Interviewer: The target is a DUF6471 domain-containing protein from Pseudomonadota.

Target sequence: MITQPDWTERASRYLKAELKRQGVTYDDLAARLNAIGFQETKASISNKISRGAFTAAFFLAALHVAGAQVVRIDDA

Starting antibody Fv, numbered sequentially along each chain: VH: QVQLVQSGAEVKKPGASVKVSCKASGYIFINFLHHWVRQAPGQRPEWMGWIYPRYDKAKYSQKFQDRVNLTRDTSASTVFMELINLRFEDTAIYYCIRGGYKLPWGQGTLVTVSS VL: EIVLTQSPLSLPVTLGQPASISCRSSQDLEDAEGNIDLNWFQQRPGQSPRRLIYKASNRDSGVPDRFSGSGSGTDFTLRISRVEAEDIGVYYCMQKDNGPMTFGQGTRLEIK

Modelled complex:
């Protein structure tokens, strides 16, 4: 039985893997997100990814500015 | 292959302006921040700002914000750095750098300010 | 504003001997996941800077294994196990994790 903590860890791993694939560091991600109206720092992004408790809006926006076009749930 | 190719060396008089181009290839241009850094003779490199071509947004170093304008031409995959009211101390090599993990550098553009 | 302070600023060495360069950051560069965005650059006379080390300890592609980086928190070290003539130049540490890129003052490595 998969629990909510397991899904937060999956989301964190998915986002980390995509950022690595796209060659995006956390400071770079913060700058990209802030260009579209977020208020992030390297530290705030690191905390959110470490906890895996970020919003769906943050997750989708981060993937978008990183250059992801598709989210594959089976890969999470 | 990721490449950043900058425009050629320039010689300018004090009070003039210079616009350096940096043409990108080998990646999706609009997805990356592009930084500008300069290095005066015998000095450490110093950051001037970045531009995010997708949204035409720029951030500037406080030192340069009144004299630097960063722009882009998305159809040509090119970013530009314009520095106005040139002084002798602006003599430096100017570099563009693509942001992200790898941080590839352009080859540099020597700008010499002399009377 | 993160300040990087290098020592020594001038480093004369004998060919074939080791060299060690320190970089101290005004702020901890380690994030909550242990990632460190500290880079080392080499600038040979008349050339553009070349990255040697990223994430404090990883050699960039094509960098000889005599170059190594170490450190955590605020204290970082670049080591050259055996200095060669082609290593003459200025070495910079660099970080970018608070927006603006900042560089150390540089360490000029010379053969004595």
């Amino acid at each position: 039985m998969i629990t909510q903590p397991d899904w937060t860890e999956r989301a964190s791993r998915y986002l980390k893997a995509e950022l690595k694939r796209q060659g995006v560091t956390y400071d770079d991600l913060a700058a990209r997100l802030n260009a579209i109206g977020f208020q992030e720092t390297k530290a705030s992004i690191s905390n959110k990814i470490s906890r895996g408790a970020f919003t769906a809006a943050f997750f989708l926006a981060a993937l978008h500015v990183a250059g992801a076009q598709v989210v594959r749930i089976d890969d999470a | 292959q990721v490449q950043l190719v900058q425009s050629g060396a320039e010689v300018k008089k004090p009070g003039a302006s210079v616009k350096v181009s940096c043409k990108a290839s080998g990646y999706i241009f609009i997805n990356f921040l592009h930084h500008w850094v300069r290095q005066a003779p015998g000095q450490r490199p110093e950051w001037m700002g970045w531009i995010y071509p997708r949204y035409d947004k720029a951030k500037y170093s406080q030192k340069f914000q009144d004299r630097v304008n960063l722009t882009r031409d998305t159809s040509a995959s090119t970013v530009f750095m314009e520095l106005i009211n040139l002084r002798f101390e602006d003599t430096a090599i100017y570099y563009c750098i693509r942001g992200g993990y790898k941080l590839p550098w352009g080859q540099g553009t020597l700008v010499t300010v002399s009377s | 504003e993160i300040v990087l302070t290098q020592s020594p600023l001038s480093l004369p060495v004998t060919l074939g001997q080791p060299a060690s360069i320190s970089c101290r950051s005004s702020q901890d560069l380690e994030d909550a996941e242990g990632n460190i965005d500290l880079n080392w650059f080499q600038q040979r006379p008349g050339q553009s800077p070349r990255r040697l080390i990223y994430k404090a300890s990883n050699r960039d592609s094509g960098v000889p294994d005599r170059f190594s980086g170490s450190g955590s928190g605020t204290d970082f070290t670049l080591r050259i196990s055996r200095v060669e003539a082609e290593d003459i130049g200025v070495y910079y540490c660099m970080q970018k994790d608070n927006g603006p890129m900042t560089f150390g003052q540089g360490t000029r490595l010379e053969i004595k």

Everything said here about structure and binding is computed, and nothing has been measured. The first variant carries light-chain Glu33→Met. What does the glutamate do before the change?

Designer: Light-chain Glu33 sits in CDR-L1. Its side chain hydrogen-bonds to the target's Tyr26 and to the backbone of the target's Ser50, and it also packs against Tyr26. With methionine there, predicted affinity decreases sharply, so the starting design remains the parent. The model gives no reliable placement for the variant, so its new contacts can't be read. A likely reason is that methionine is uncharged and can't replace the glutamate's hydrogen bonds.

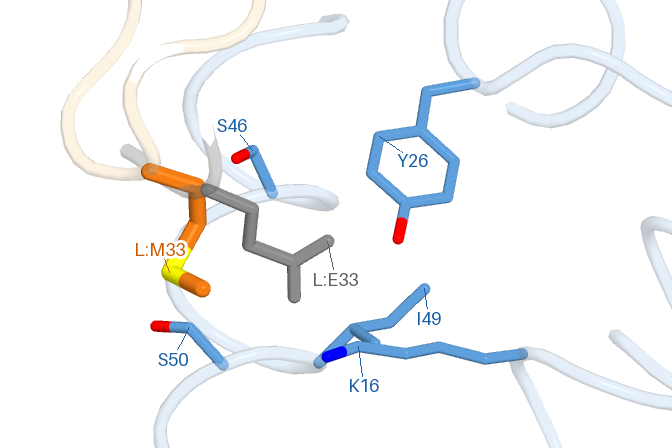
Light-chain Glu33→Met, with the old side chain in gray, the new one in orange and target residues Lys16, Tyr26, Ser46, Ile49 and Ser50 in blue. Throughout, dashed lines are the polar contacts of just the one model drawn; the discussion ignores those that don't recur across predictions.

Interviewer: Next is light-chain Leu29→Asp, in the same loop. What is the leucine touching?

Designer: Very little: it only grazes the target's Lys42. The aspartate variant scores above the parent and replaces it. Asp29 forms a salt bridge with Lys42, and its backbone hydrogen-bonds to the same residue. The probable reason is charge: an acidic side chain suits a lysine better than a greasy one does.

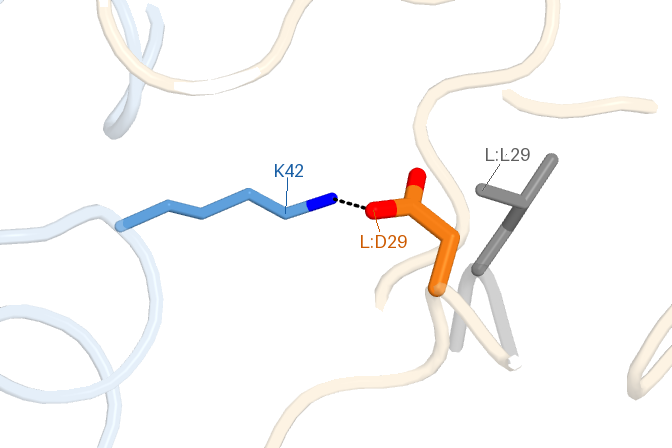
Light-chain Leu29→Asp beside target residue Lys42.

Interviewer: Now the heavy chain, with Tyr101→Ser in CDR-H3. What does the tyrosine contribute?

Designer: Its backbone pairs with the backbone of the target's Gly23, and the residue packs on Gly23 and Thr25. The serine variant ranks better than the parent and takes its place. Ser101 keeps the backbone pairing and the packing on Gly23 but gives up Thr25. The contact list shows a loss and no gain, so it doesn't explain the improvement. It does suggest that the large aromatic ring isn't needed here.

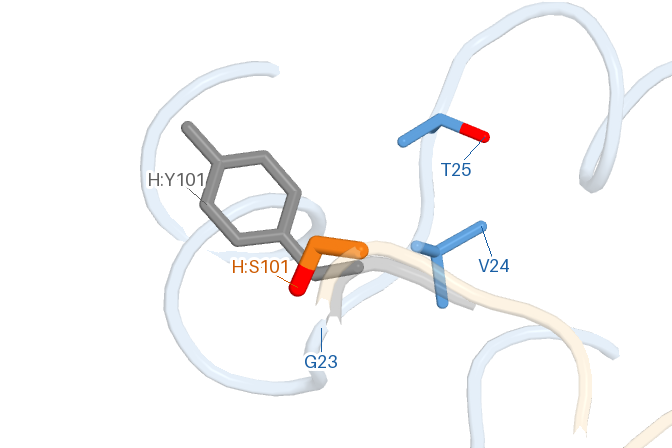
Heavy-chain Tyr101→Ser near target residues Gly23, Val24 and Thr25.

Interviewer: The next variant combines three heavy-chain changes: Phe32→Ala + Leu33→Ile + Ser101→Arg. What are those residues doing in the parent?

Designer: In CDR-H1, Phe32 lightly touches the target's Gln22, Gly23 and Arg32, while Leu33 packs on Arg32. Ser101 holds Gly23 as just described. The combination is predicted to be neutral, so the parent stays. Ala32 keeps only a faint touch on Arg32, Ile33 packs on both Ala31 and Arg32, and Arg101 repeats the serine's contacts. In the light chain, Asp37 gains a salt bridge with the target's Lys42, and the backbone of Lys96 gains a hydrogen bond to it. Gains and losses may offset one another, but the three changes can't be judged separately.

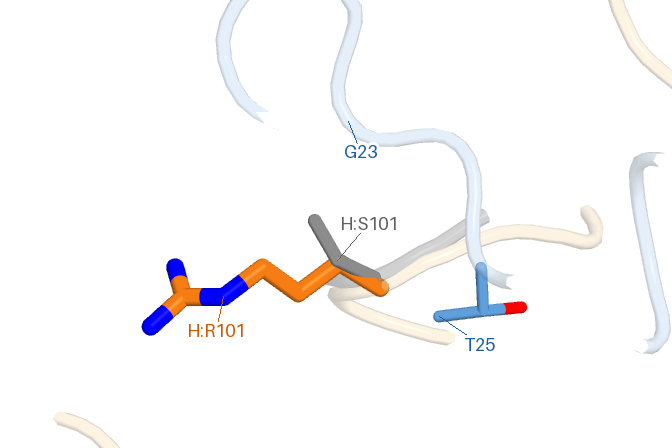
Heavy-chain Ser101→Arg, from the triple variant, near target residues Gly23 and Thr25.

Interviewer: Position 101 comes up again, alone this time: heavy-chain Ser101→Val. How does that compare?

Designer: The serine's contacts are still the backbone pairing with Gly23 and packing on it. Valine is inferior by the score, and the parent is kept. Yet Val101 retains both contacts and adds packing on Thr25, while light-chain Ala32 gains packing on the target's Ser46. The contacts therefore don't account for the drop. Tyrosine also reached Thr25 and also ranked below serine, so touching that residue doesn't seem to be worth much.

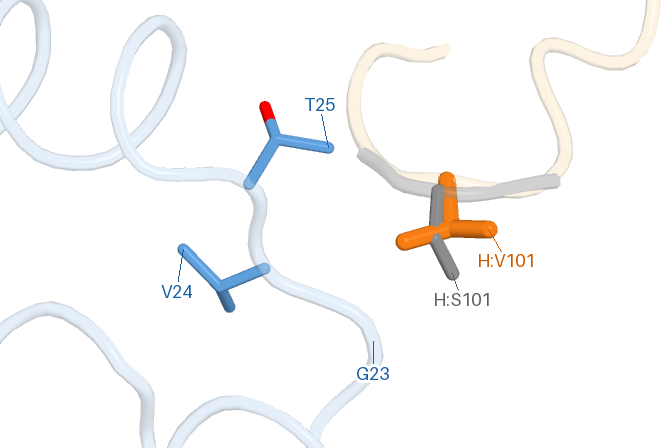
Heavy-chain Ser101→Val near target residues Gly23, Val24 and Thr25.

Interviewer: Two positions earlier in CDR-H3 is heavy-chain Gly99→Arg. What is the glycine's role?

Designer: It makes only slight contact with the target's Asp28. The arginine variant ranks far worse than the parent, which stays. On paper Arg99 looks attractive, with salt bridges to Asp27 and Asp28, packing on both, and a side-chain hydrogen bond to the backbone of Asp27. But other heavy-chain contacts disappear: Trp50 no longer packs on Ala31, Lys57 no longer packs on Ala35, and the backbone of Gly100 loses its hydrogen bond to Asp28. Perhaps the bulky side chain disturbs its neighbors more than the new charge pairs repay.

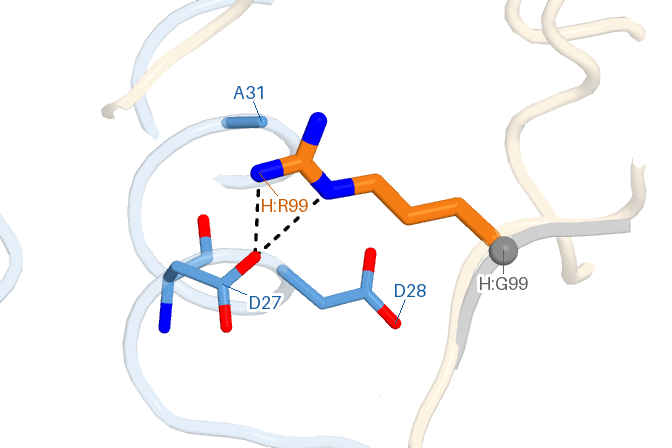
Heavy-chain Gly99→Arg near target residues Asp27, Asp28 and Ala31.

Interviewer: Back in CDR-L1, what happens with light-chain Asp31→Val?

Designer: Asp31 packs on the target's Ser46. The valine variant scores below the parent, which carries on unchanged. Val31 still packs on Ser46 and adds Ala43, and light-chain Asn35 now packs on Tyr26. Against that, light-chain Glu33 loses its hydrogen bond to Tyr26. That loss may be part of the cost, since a polar contact gives way to greasy ones.

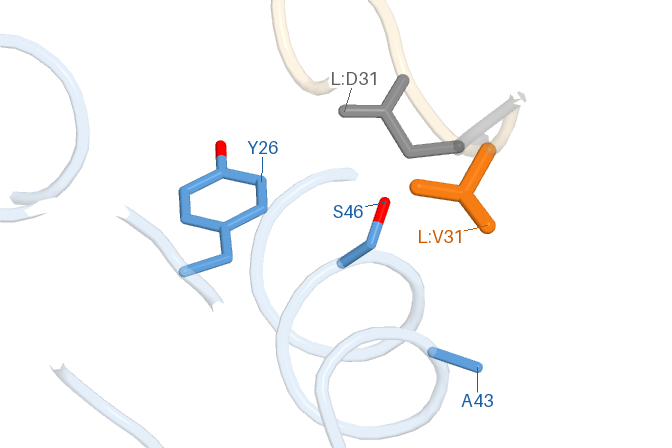
Light-chain Asp31→Val near target residues Tyr26, Ala43 and Ser46.

Interviewer: Heavy-chain Tyr55→Phe removes just a hydroxyl group. What was the tyrosine doing with it?

Designer: Tyr55, in CDR-H2, packs on the target's Ile36 and hydrogen-bonds to His64. The phenylalanine variant ranks level with the parent, so nothing is carried forward. Phe55 keeps the packing on Ile36 and loses the bond to His64, while heavy-chain Tyr52 gains a side-chain hydrogen bond to the backbone of Val65. The aromatic ring seems to matter more here than the hydroxyl.

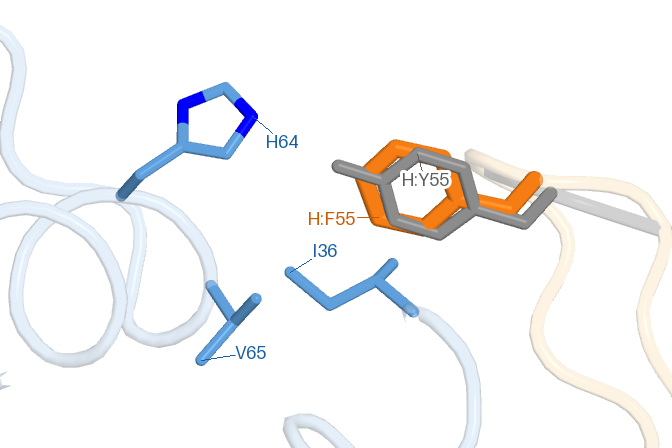
Heavy-chain Tyr55→Phe near target residues Ile36, His64 and Val65.

Interviewer: And light-chain Asp37→Gly?

Designer: Asp37 lies close to the target's Asp27, so two negative charges sit near each other. Even so, taking one away makes no real difference to predicted affinity, and the parent stays. Gly37 merely brushes Lys42. The repulsion was probably weak, or offset by something the contacts don't show.

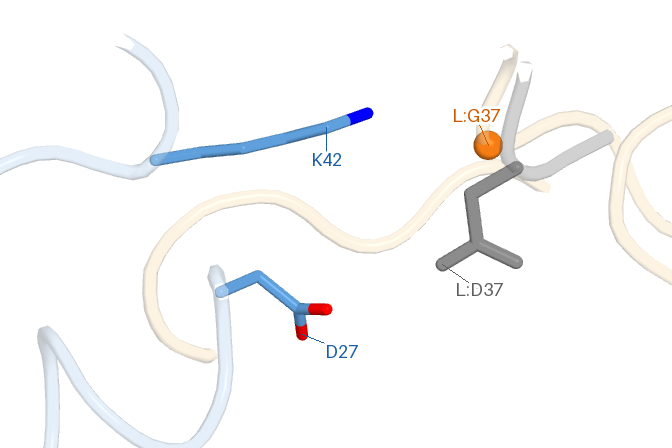
Light-chain Asp37→Gly near target residues Asp27 and Lys42.

Interviewer: Light-chain Asp29→Leu puts the original residue back. What is at stake?

Designer: The salt bridge between Asp29 and the target's Lys42. The change is predicted to be deleterious, and the parent keeps its aspartate. Leu29 only skims Lys42. Light-chain Asp97 picks up packing on that lysine, but the backbone of Ala32 loses its hydrogen bond to Ser46. The likely reason is again the missing negative charge.

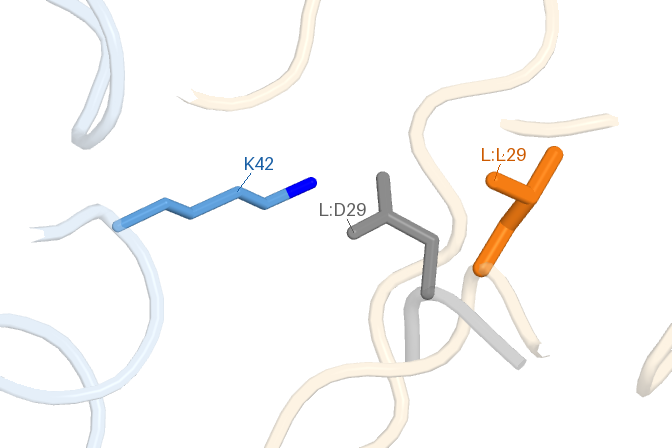
Light-chain Asp29→Leu beside target residue Lys42.

Interviewer: Now heavy-chain Tyr52→Arg, in CDR-H2. What does the tyrosine hold?

Designer: It packs on the target's Arg32 and Ala35. With arginine, predicted affinity falls by a wide margin, so the parent stands. The variant has no dependable modelled position on the target, which leaves its contacts unknown. One plausible reason is that a positive side chain is a poor partner for Arg32, which is also positive.

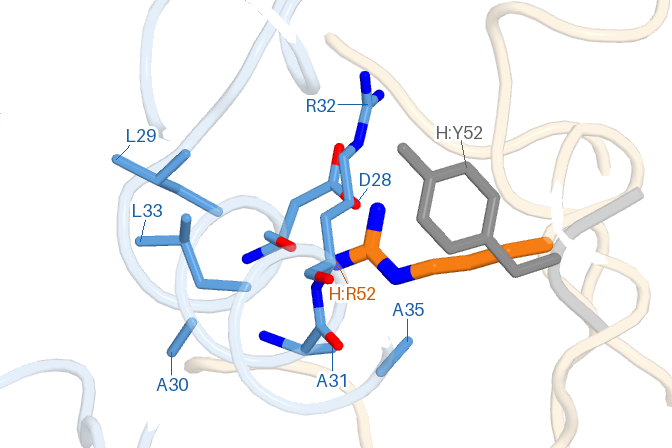
Heavy-chain Tyr52→Arg, laid onto the earlier design's pose, near target residues Asp28, Leu29, Ala30, Ala31, Arg32, Leu33 and Ala35.

Interviewer: Another combination spans both chains: heavy-chain Lys57→Tyr + light-chain Asp29→Gln + light-chain Asp31→Leu. What do the old residues touch?

Designer: Lys57 packs on the target's Ala35, Asp29 bridges to Lys42, and Asp31 packs on Ser46. Together the changes leave the score about where it was, and the parent is retained. Tyr57 still packs on Ala35, Gln29 hydrogen-bonds to Lys42, and Leu31 packs on Lys42, Ala43 and Ser46. Elsewhere in the light chain, Glu33 trades its bond with Tyr26 for one with Ser50, Ala32 packs on Ser46, and the backbone of Lys96 bonds to Lys42. Asn98 loses its packing on Thr41 and its bond to the backbone of Lys42. With so much shifting at once, no single change can be judged.

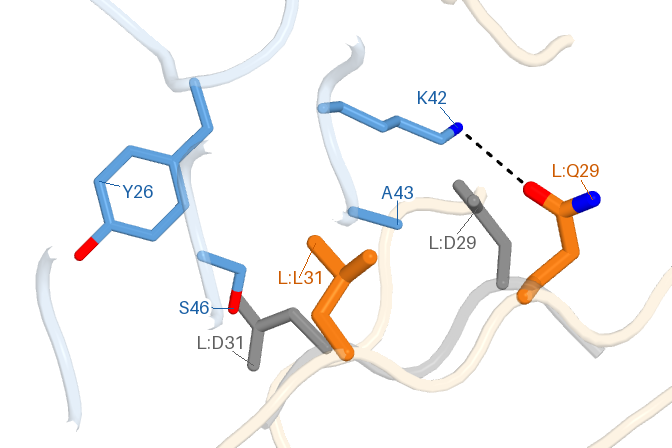
Light-chain Asp29→Gln and Asp31→Leu, from the triple variant, near target residues Tyr26, Lys42, Ala43 and Ser46.

Interviewer: Next, heavy-chain Arg54→Lys + light-chain Glu33→Asp + light-chain Lys96→Arg. What is the starting point?

Designer: Arg54 barely reaches the target's His64. In the parent's current model, Glu33 forms a salt bridge with Lys16 and a hydrogen bond with Tyr26, while Lys96 packs on Asp27 and forms a salt bridge with it. The combination is superior by the score and becomes the parent. Lys54 changes little, and Asp33 keeps both of the glutamate's contacts. Arg96 still packs on Asp27 but swaps the salt bridge for a backbone hydrogen bond to Lys42. In addition, the side chain of heavy-chain Ser101 bonds to the backbone of Gly23, and packing on Ser46 passes from light-chain Asp31 to Ala32. Which change helps remains open.

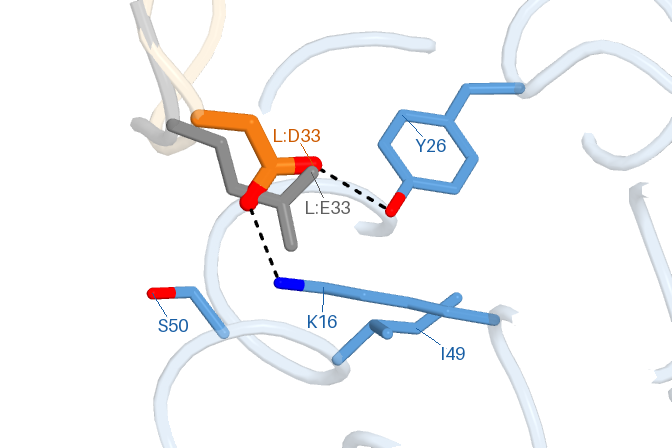
Light-chain Glu33→Asp, from the triple variant, near target residues Lys16, Tyr26, Ile49 and Ser50.

Interviewer: Light-chain position 96 then changes by itself, Arg96→Phe. What does the arginine offer?

Designer: Packing on Asp27 and that backbone hydrogen bond to Lys42. The phenylalanine variant is predicted to be beneficial and becomes the parent. Phe96 shows the same two contacts, so the contacts don't reveal the source of the gain. They do suggest that a positive charge isn't required at this position.

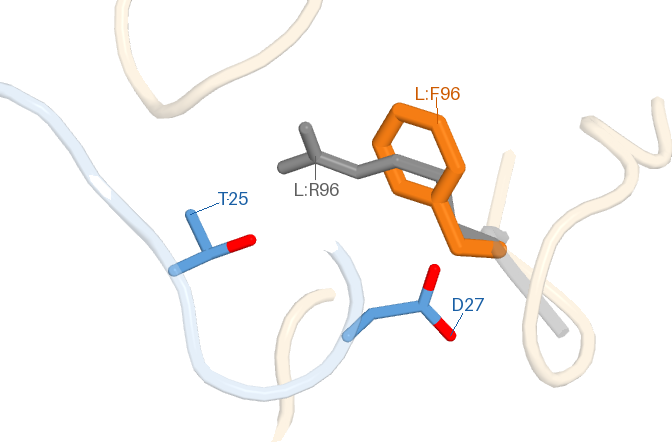
Light-chain Arg96→Phe near target residues Thr25 and Asp27.

Interviewer: With that new parent, light-chain Asp29→Leu is tried once more. What does Asp29 touch now?

Designer: It packs on Lys42 and forms a salt bridge with it. The leucine variant ranks far below the parent, which is unchanged. Leu29 makes a backbone hydrogen bond to Lys42, but the salt bridge is gone. Light-chain Asn98 also loses its backbone bond to Asp27, its packing on Thr41 and its bond to the backbone of Lys42. Losing the charge pair probably hurts, as it seemed to before.

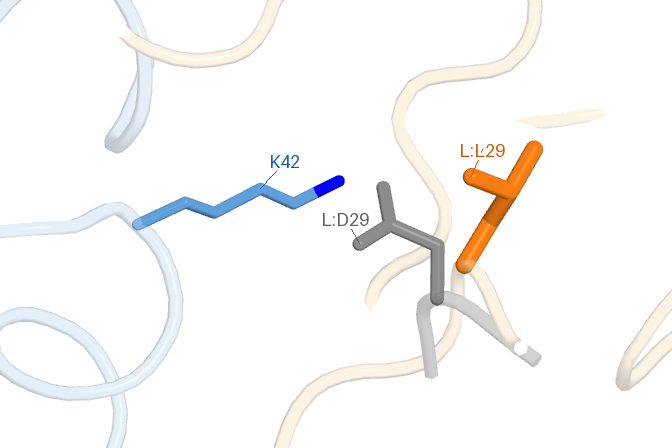
Light-chain Asp29→Leu, in the later parent, beside target residue Lys42.

Interviewer: So which design ends up on top?

Designer: The one with light-chain Phe96, which is predicted to be far better than the start. It differs by heavy-chain Arg54→Lys + Tyr101→Ser and light-chain Leu29→Asp + Glu33→Asp + Lys96→Phe.

Final design: VH: QVQLVQSGAEVKKPGASVKVSCKASGYIFINFLHHWVRQAPGQRPEWMGWIYPKYDKAKYSQKFQDRVNLTRDTSASTVFMELINLRFEDTAIYYCIRGGSKLPWGQGTLVTVSS VL: EIVLTQSPLSLPVTLGQPASISCRSSQDDEDADGNIDLNWFQQRPGQSPRRLIYKASNRDSGVPDRFSGSGSGTDFTLRISRVEAEDIGVYYCMQFDNGPMTFGQGTRLEIK

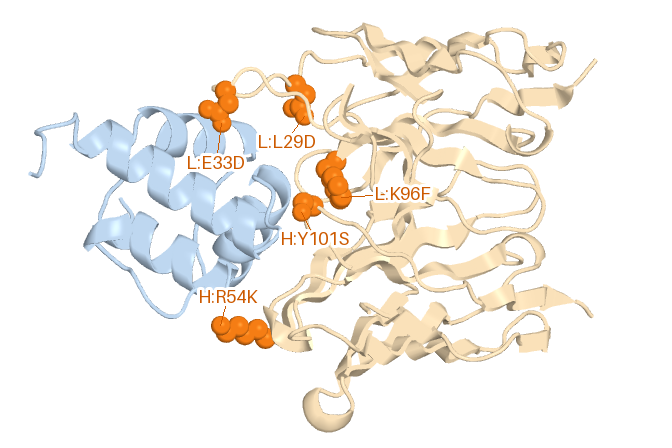
The whole final complex, with the target in pale blue, the binder in pale orange and the side chains that differ from the start as orange spheres.

Interviewer: What does this target want from a binder?

Designer: The predictions favor acidic side chains in CDR-L1 facing the target's lysines. Light-chain Asp29 answers Lys42, and leucine there ranks worse in both parents. Glutamine appears only in a neutral combination, so it remains unsettled. Position 33 favors an acid that can reach Lys16 and Tyr26. Methionine fares badly, while aspartate arrives within a successful combination and can't be credited alone. At light-chain 31, valine alone scores lower, though leucine is tolerated in a mixed variant.

On the heavy chain, CDR-H2 favors aromatic side chains: Tyr52 against Arg32 and Ala35, where arginine should be avoided, and either Tyr55 or Phe55 against Ile36. In CDR-H3, the predictions favor keeping Gly99 small and using serine at 101 rather than tyrosine or valine. Arginine at 101 is seen only in a neutral combination.

At light-chain 96, phenylalanine is preferred to arginine, for reasons the contacts leave open. The broader caution is that a new contact, even a salt bridge, is no guarantee of a better score if neighboring contacts are lost.